Interviewer: What surface does this binder cover on its target, the mRNA-decapping enzyme-like protein from Auxenochlorella protothecoides?

Designer: It covers a patch of strands, where aromatic and aliphatic side chains sit among charged ones, and a neighbouring proline-rich loop. Every structure and binding effect we discuss is calculated, with nothing measured.

Interviewer: The target sequence is: MAAMKPVLNREAADQKAIGVLKRIDPDIEELLATVSHVVLYRFNPEGPAWIKTDVEGTLYVVKRRGQPRFRYIVLNKTGKEDFMEDIGAGFTSEIHKPYIMYRTDIDEVSSKVVGLWCHTEEECQRLGALFSRIQSLVPGNHASGAASILMGAAPEPEEALLRGLATNEALCDEFARELRAQNLL

The starting minibinder, with 64 residues, is: GMSFMEFMEFVHEQMRERGLDPENFTDKQRKKTGKFMTKMIAKVFSGAPSEEIEKRVKDFFDNL

A model of the two together, with the target as the first chain:
């Protein structure tokens, strides 16, 4: 059986990228995903309209030592500044192939909505699924503590456990391994 | 609730029904629209009921 060339080429490209990425962010522990080409759009609520930004290139999702545990980085092919976004509390996304749309702010006054156009629908689906799974690990992306309290649950121990699980280094590492085993990476 | 894409489609439909063209907005209308949309985006992503979202959008553009 012949080895798949795209897999081997991806590994070599990822190894080179890790060096560049770690200079940008020394806390990177692991590369979770590579999306070959994205174009970044920002939503302008005054329009209301999507505005294409100067950011386009290869997108990398990374696991980090410390907070935030997860981030994405775009190595910008335009020759302008690279772009990065923390995948943390308040990060909420929707898949609308070939786009992923997400919001990162919880402030009613300065909402930030981003659109990521992905070159292929397959990459879009994989990236969106990865964002969803990461969101389930990050504190503040589950039902609010107030709602849990109102329903009679003892949310302080459960919320502390969930936040501990989401910030626990060993559990985040096991989650990343599970993503690789499921071919989401 | 409704998705962000469904929300935007509804917003554009409500603007179209009223003959509102963003290219012709005054500065005052742009700023009002920006503040309103920012609030509504937060509600959409937090899962507010679609009936509430639709009513607020209609009321906003009726008075813009």
């Amino acid at each position: 059986m012949a080895a798949m060339k795209p897999v081997l080429n991806r590994e070599a490209a990822d190894q080179k990228a890790i060096g560049v990425l770690k200079r940008i962010d020394p806390d990177i522990e692991e590369l979770l995903a590579t999306v070959s080409h994205v174009v970044l759009y920002r939503f302008n609520p005054e329009g209301p309209a999507w505005i294409k930004t100067d950011v386009e290139g290869t997108l990398y999702v990374v696991k980090r030592r410390g907070q935030p545990r997860f981030r994405y980085i775009v190595l910008n092919k335009t020759g302008k500044e690279d772009f990065m976004e923390d995948i943390g509390a308040g990060f909420t996304s929707e898949i609308h192939k070939p786009y992923i749309m997400y919001r990162t702010d919880i402030d009613e006054v300065s909402s930030k909505v981003v659109g990521l156009w992905c070159h292929t629908e397959e990459e879009c689906q994989r990236l969106g699924a990865l964002f969803s799974r990461i969101q389930s690990l990050v504190p503040g992306n589950h039902a609010s503590g107030a709602a849990s309290i109102l329903m009679g649950a003892a949310p302080e121990p459960e919320e502390a456990l969930l936040r501990g699980l989401a910030t626990n280094e060993a559990l985040c590492d096991e989650f990343a391994r599970e993503l690789r085993a499921q071919n989401l990476l | 609730g409704m998705s962000f894409m469904e929300f935007m489609e509804f917003v554009h439909e409500q603007m179209r029904e009223r003959g509102l063209d963003p290219e012709n907005f005054t500065d005052k209308q742009r700023k009002k629209t920006g503040k309103f949309m920012t609030k509504m985006i937060a509600k959409v992503f937090s899962g507010a009921p679609s009936e509430e979202i639709e009513k607020r959008v209609k009321d906003f553009f009726d008075n813009l």

How do they meet?

Designer: From the binder's first helix, F4, M5, M8 and M15 reach target residues including F43, P48, W50 and M101. From its second, M37, I41 and F45 cover a stretch from target P45 to R103 and V113. This design is our reference until a mutant improves on it, and replacements always refer to binder positions.

Interviewer: Take F45W, in the second helix, where the phenylalanine rests on target T92, E94 and R103. Is the mutant predicted to be a tighter or a looser binder?

Designer: Neither; its computed affinity roughly matches the reference, which stays. Tryptophan keeps those contacts and adds target M101, Y102 and V113. There seems to be room for the larger ring, but more contact brings no clear gain here.

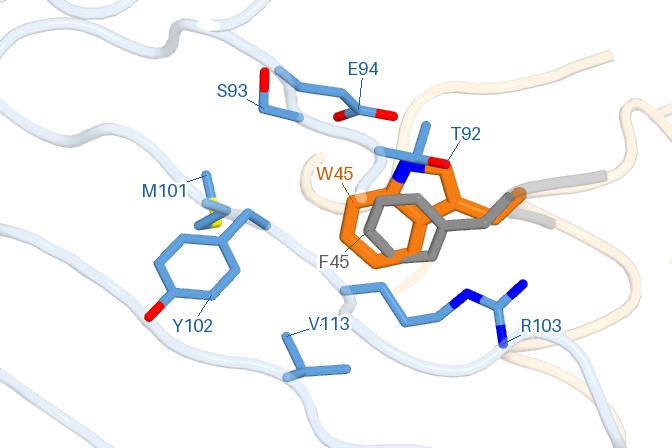
F45W is shown near target T92, E94, R103 and V113, with the old side chain gray, the new one orange and target residues blue. Dashes in these pictures mark polar contacts in a single prediction; the discussion ignores those that don't recur across predictions.

Interviewer: Next is F4Y/P22V. Binder F4 lies against target F43, W50, M101 and V113, with a backbone hydrogen bond to E94, while binder P22, in the loop between the helices, touches target G47. Does the pair impair modelled binding?

Designer: Yes, severely, and the model cannot place the mutant reliably. Tyrosine's hydroxyl may suit that greasy site poorly, or the loop may need proline's rigidity. We cannot separate the two.

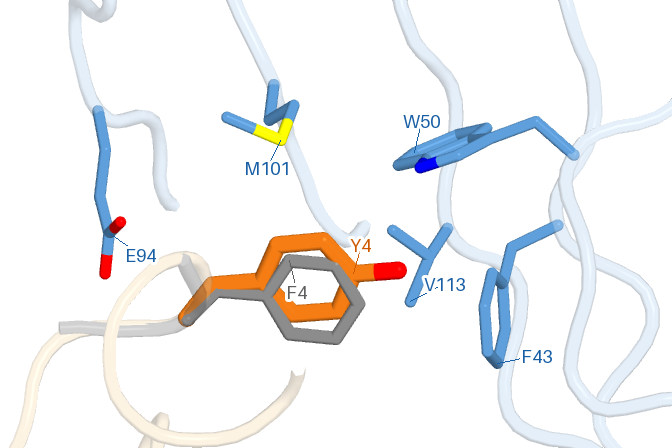
F4Y is shown near target F43, W50, M101 and V113, with the mutant laid onto the earlier design's pose.

Interviewer: E17L replaces a first-helix glutamate that has no consistent contact with the target. How well is this mutant expected to bind?

Designer: Probably about as well as before, so we keep the reference. Leucine finds no regular partner either, which presumably explains why trading charge for a hydrophobic group matters so little.

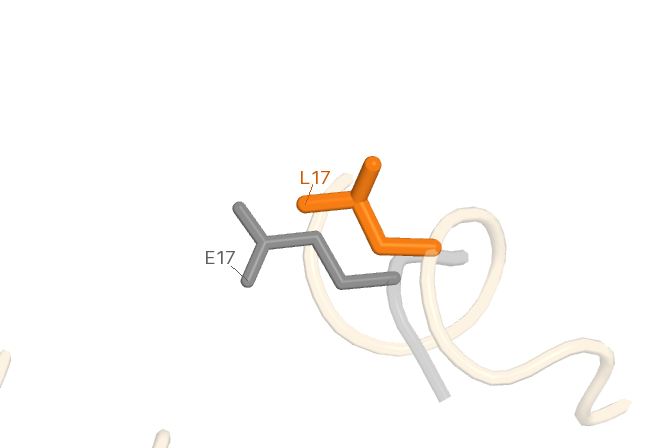
E17L is shown with no target residue close enough to be drawn.

Interviewer: P22I changes only the loop proline beside target G47. Does it strengthen the predicted hold?

Designer: No, computed binding gets much weaker. Isoleucine touches target G47 and P48, but binder M15 loses P48. Proline restricts the backbone, so it may set a loop shape that keeps its neighbours in place. Trouble here could also account for the F4Y/P22V result, though that doesn't clear tyrosine.

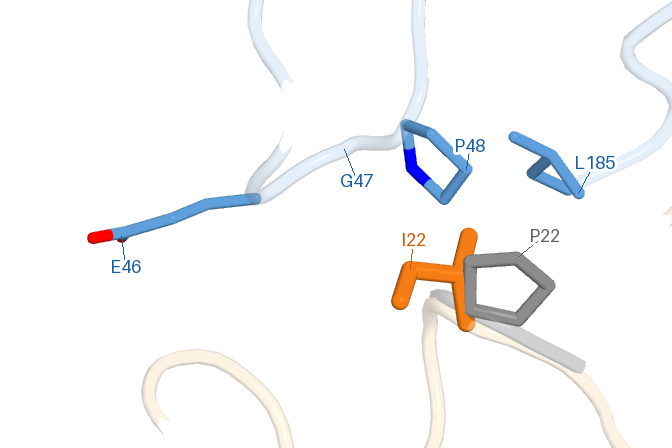
P22I is shown near target E46, G47 and P48, with the old binder laid onto the new pose.

Interviewer: With V11R, the original valine, in the first helix, only grazes target P48. Is this a stronger binder in the model?

Designer: No, it is predicted to be far weaker. Arginine also just grazes P48, while binder F4 loses target F43 and V113, and binder M8 loses P48. A long, charged side chain probably fits badly here and disturbs how the helix sits.

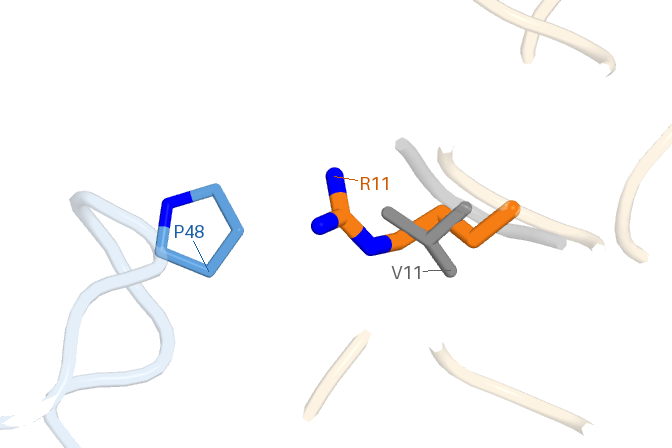
V11R is shown beside target P48.

Interviewer: M8L changes a first-helix methionine lying against target F43 and P48. Does it make the binder less effective in the prediction?

Designer: No, it is computed to be more effective, and this mutant becomes the reference. Leucine keeps F43 and exchanges P48 for target W50. Its branched, less flexible side chain plausibly fits the two aromatic rings more snugly.

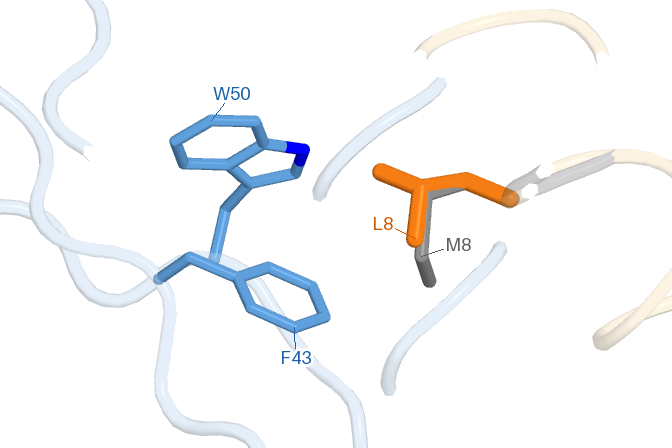
M8L is shown near target F43 and W50, with the old binder laid onto the new pose.

Interviewer: Now L8M/T38L. Binder L8 meets target F43 and W50, and T38, in the second helix, brushes target P45, V109 and S111. Is modelled binding tighter or looser?

Designer: Much looser, by the prediction. Methionine goes back to F43 and P48, and L38 rests on target P45. Undoing M8L probably explains part of the drop, and leucine may also be a poor match for the serine-bearing surface near binder position 38.

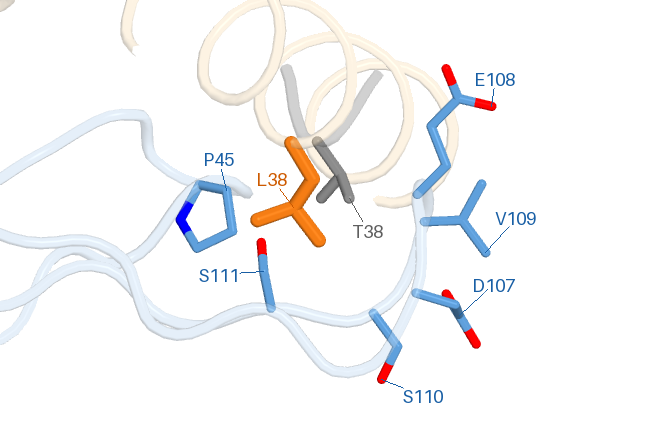
T38L is shown near target P45, V109, S110 and S111.

Interviewer: In M5Q/L20P, the first-helix methionine touches target H96 and M101, and the loop leucine has no lasting target contact. Is predicted binding impaired?

Designer: No, it is computed to be essentially intact, and the reference stays. Q5 keeps only H96, and P20 remains clear of the target. Binder R30 picks up target E46, while binder P22 loses G47 and binder F45 loses E94. These shifts may offset each other, or each may matter little.

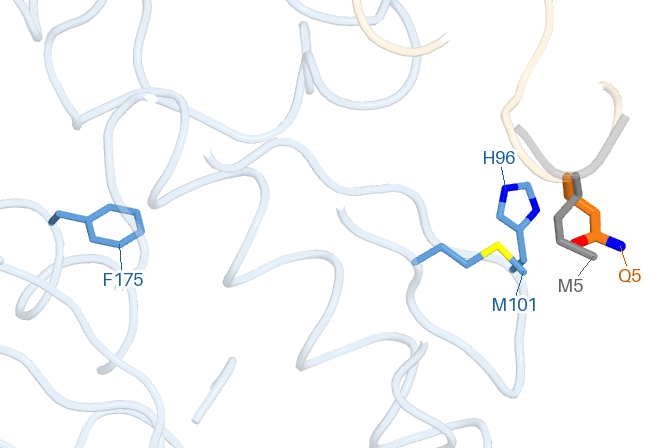
M5Q is shown near target H96, M101 and F175.

Interviewer: In the current reference, binder F45 leans on target E94 and R103. After F45H, how well should the binder bind?

Designer: Probably far less well, and no dependable bound arrangement emerges. Histidine is smaller and more polar than phenylalanine or tryptophan. Since tryptophan is tolerated, I infer that the site wants a broad, largely nonpolar ring, despite its charged neighbours.

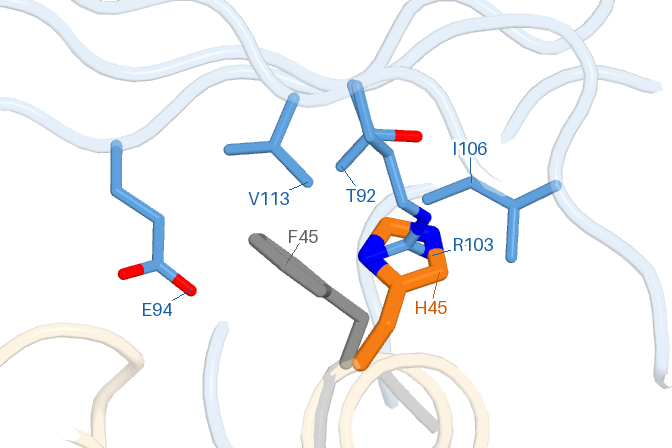
F45H is shown near target T92, E94 and R103, with the mutant laid onto the earlier design's pose.

Interviewer: What about S3V/F4S? Binder S3, just before the first helix, skims target E94 and H96, and F4 sits among target F43, W50, M101 and V113. Does this strengthen the computed grip?

Designer: No, predicted binding falls sharply. V3 meets H96, and S4 hydrogen-bonds to E94 and touches M101, but position 4 no longer reaches F43, W50 or V113. Polar bonding probably cannot make up for the missing ring, although valine's share is unknown.

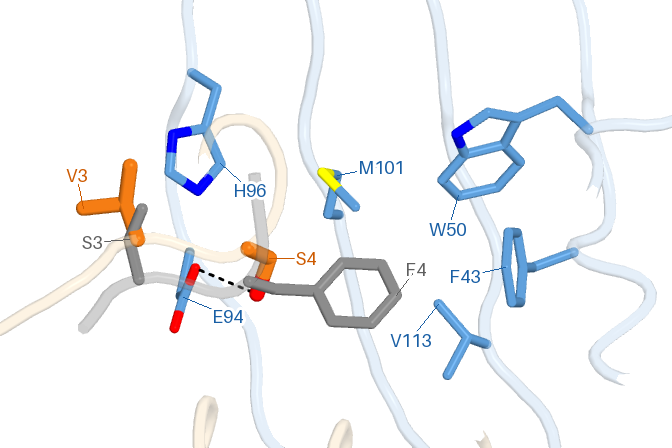
F4S and S3V are shown near target F43, W50, E94, H96, M101 and V113.

Interviewer: R30V/S46A changes the second helix, where the arginine lightly touches target E46 and the serine has no regular target partner. Is it predicted to be stronger than the reference?

Designer: No, much weaker, with no trustworthy model of the complex. Such slight contacts hardly explain that. The arginine might offer a useful charge near E46, or either replacement might unsettle the binder itself.

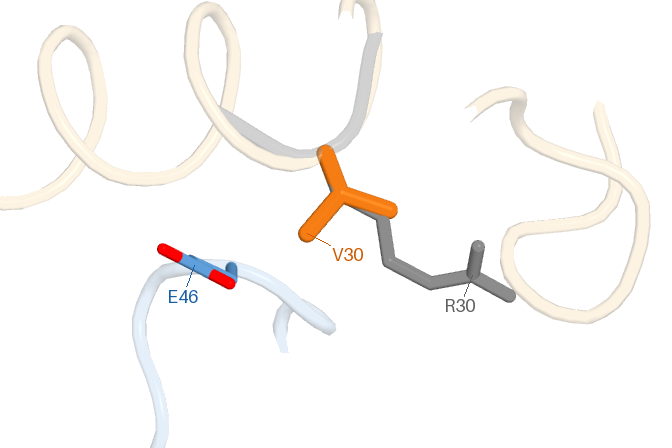
R30V is shown near target E46, with the mutant laid onto the earlier design's pose.

Interviewer: Consider T38Q/F45W. Binder T38 sits at the fringe of target P45, V109 and S111, and binder F45 against target E94 and R103. Is the mutant expected to be less effective?

Designer: No, it is predicted to be more effective, so both replacements join L8 in the reference. Q38 touches target P45 and S110 and hydrogen-bonds to the backbone of S111. W45 covers target T92, Y102, R103 and V113, and binder M5 gains a backbone hydrogen bond to target E94. Glutamine's reach and amide plausibly suit that polar edge. But F45W alone was neutral in a design without L8, and T38Q is never tested alone, so the credit belongs to the pair.

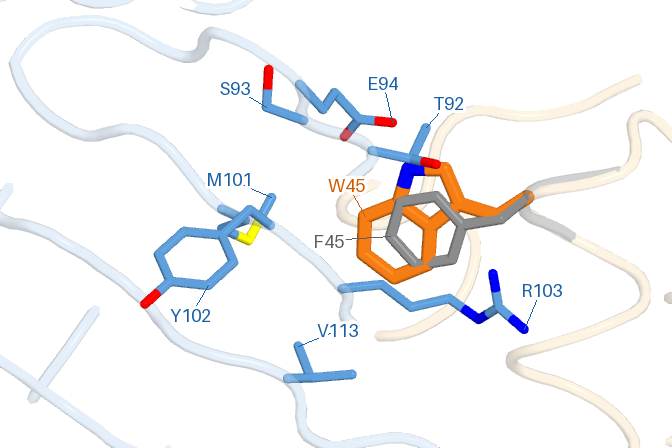
F45W is shown near target T92, Y102, R103 and V113, with the old binder laid onto the new pose.

Interviewer: P22V/R30L replaces the loop proline next to target G47 and the second-helix arginine that grazes target E46. Is computed binding tighter or looser?

Designer: Far looser in the prediction, and the binder's placement is uncertain. This fits the idea that the loop needs its proline, though R30L may contribute too.

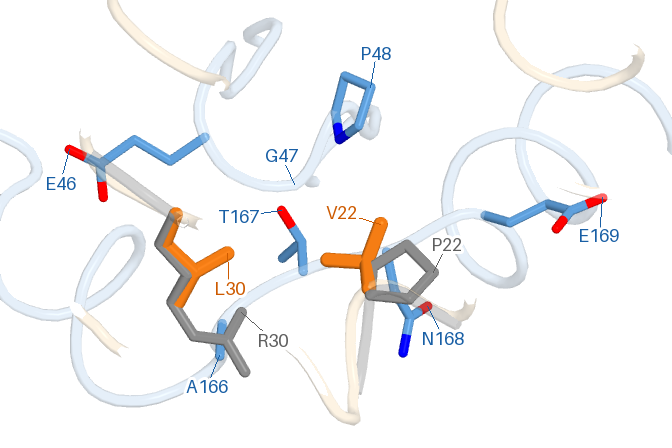
P22V and R30L are shown near target E46, G47 and P48, with the mutant laid onto the earlier design's pose.

Interviewer: I41M alters a second-helix isoleucine nestled against target F43, R103 and V113. Does it impair predicted binding?

Designer: Yes, modelled binding is impaired. Methionine keeps F43 and V113 but loses R103. Binder H12 gains a hydrogen bond to the backbone of target P48, while binder M5 loses its bond to target E94. Isoleucine's compact, branched shape probably seats the helix better than a flexible chain does.

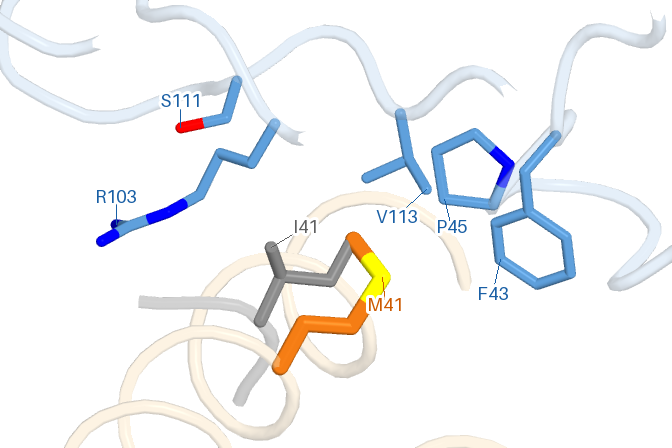
I41M is shown near target F43, R103 and V113.

Interviewer: In E23Q/T33Q, the loop glutamate has no persistent target contact, and the second-helix threonine just brushes target P45, E46 and P48. How well is this expected to bind?

Designer: Probably less well than before. Q23 stays off the target, while Q33 touches P48 and hydrogen-bonds to the backbones of target E46 and G47. The new contacts don't explain the decline, and either replacement could be responsible.

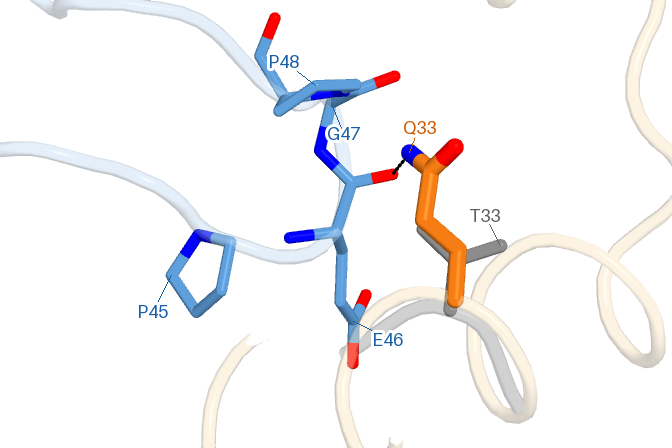
T33Q is shown near target P45, E46, G47 and P48.

Interviewer: E23F/Q38E changes that same loop glutamate, along with the glutamine that touches target P45 and S110 and bonds to the S111 backbone. Does it strengthen the modelled hold?

Designer: No, predicted binding gets much weaker. F23 finds no stable target contact, E38 keeps only P45, and binder M5 loses its bond to target E94. Glutamate lacks glutamine's hydrogen-bond donor and brings negative charge toward an acidic target loop. That is a plausible cause, but E23F may share the blame.

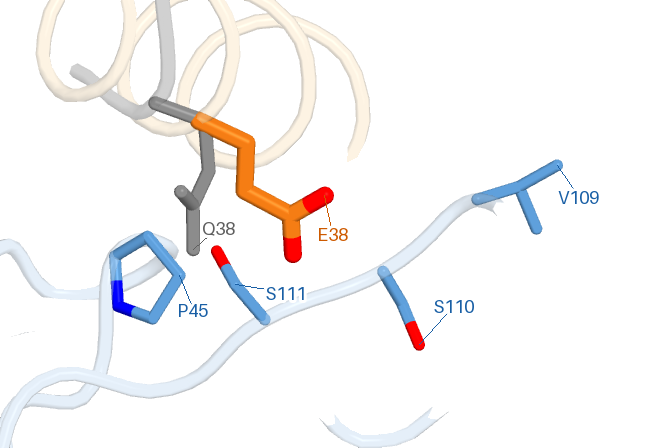
Q38E is shown near target P45, V109, S110 and S111.

Interviewer: Which design comes out best overall?

Designer: The one carrying M8L/T38Q/F45W, which is predicted to bind far better than the start, with a confidently modelled interface. Its sequence is: GMSFMEFLEFVHEQMRERGLDPENFTDKQRKKTGKFMQKMIAKVWSGAPSEEIEKRVKDFFDNL

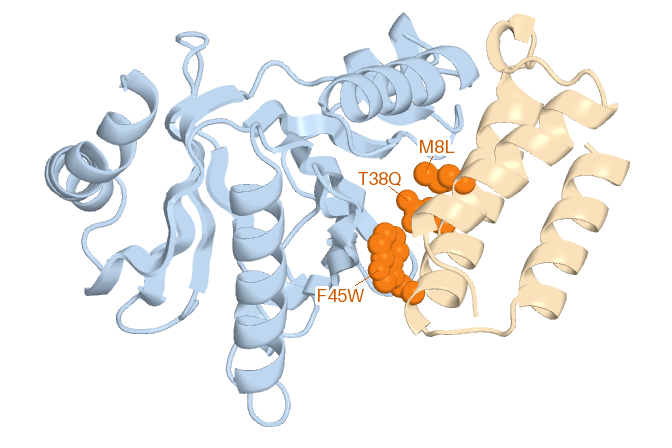
The whole final complex is shown with the target pale blue, the binder pale orange and the side chains that differ from the start as orange spheres.

Interviewer: So what does this target want from a binder?

Designer: The predictions favor a hydrophobic centre over target F43, W50 and V113, supplied by binder F4, L8 and I41, with branched side chains preferred to methionine at 8 and 41. Binder M15 and M37 cover the target's proline-rich loop, though neither is varied here. The predictions also favor proline at binder position 22, a large aromatic ring at 45 over target R103, and, together with W45, a neutral amide at 38 that reaches the target S111 backbone.

They argue against arginine at binder position 11, isoleucine at 22 and histidine at 45. Less firmly, since the evidence comes from paired replacements, they discourage losing binder F4 or R30, or putting leucine or glutamate at 38. On this surface, extra contacts alone are no guarantee of better predicted binding.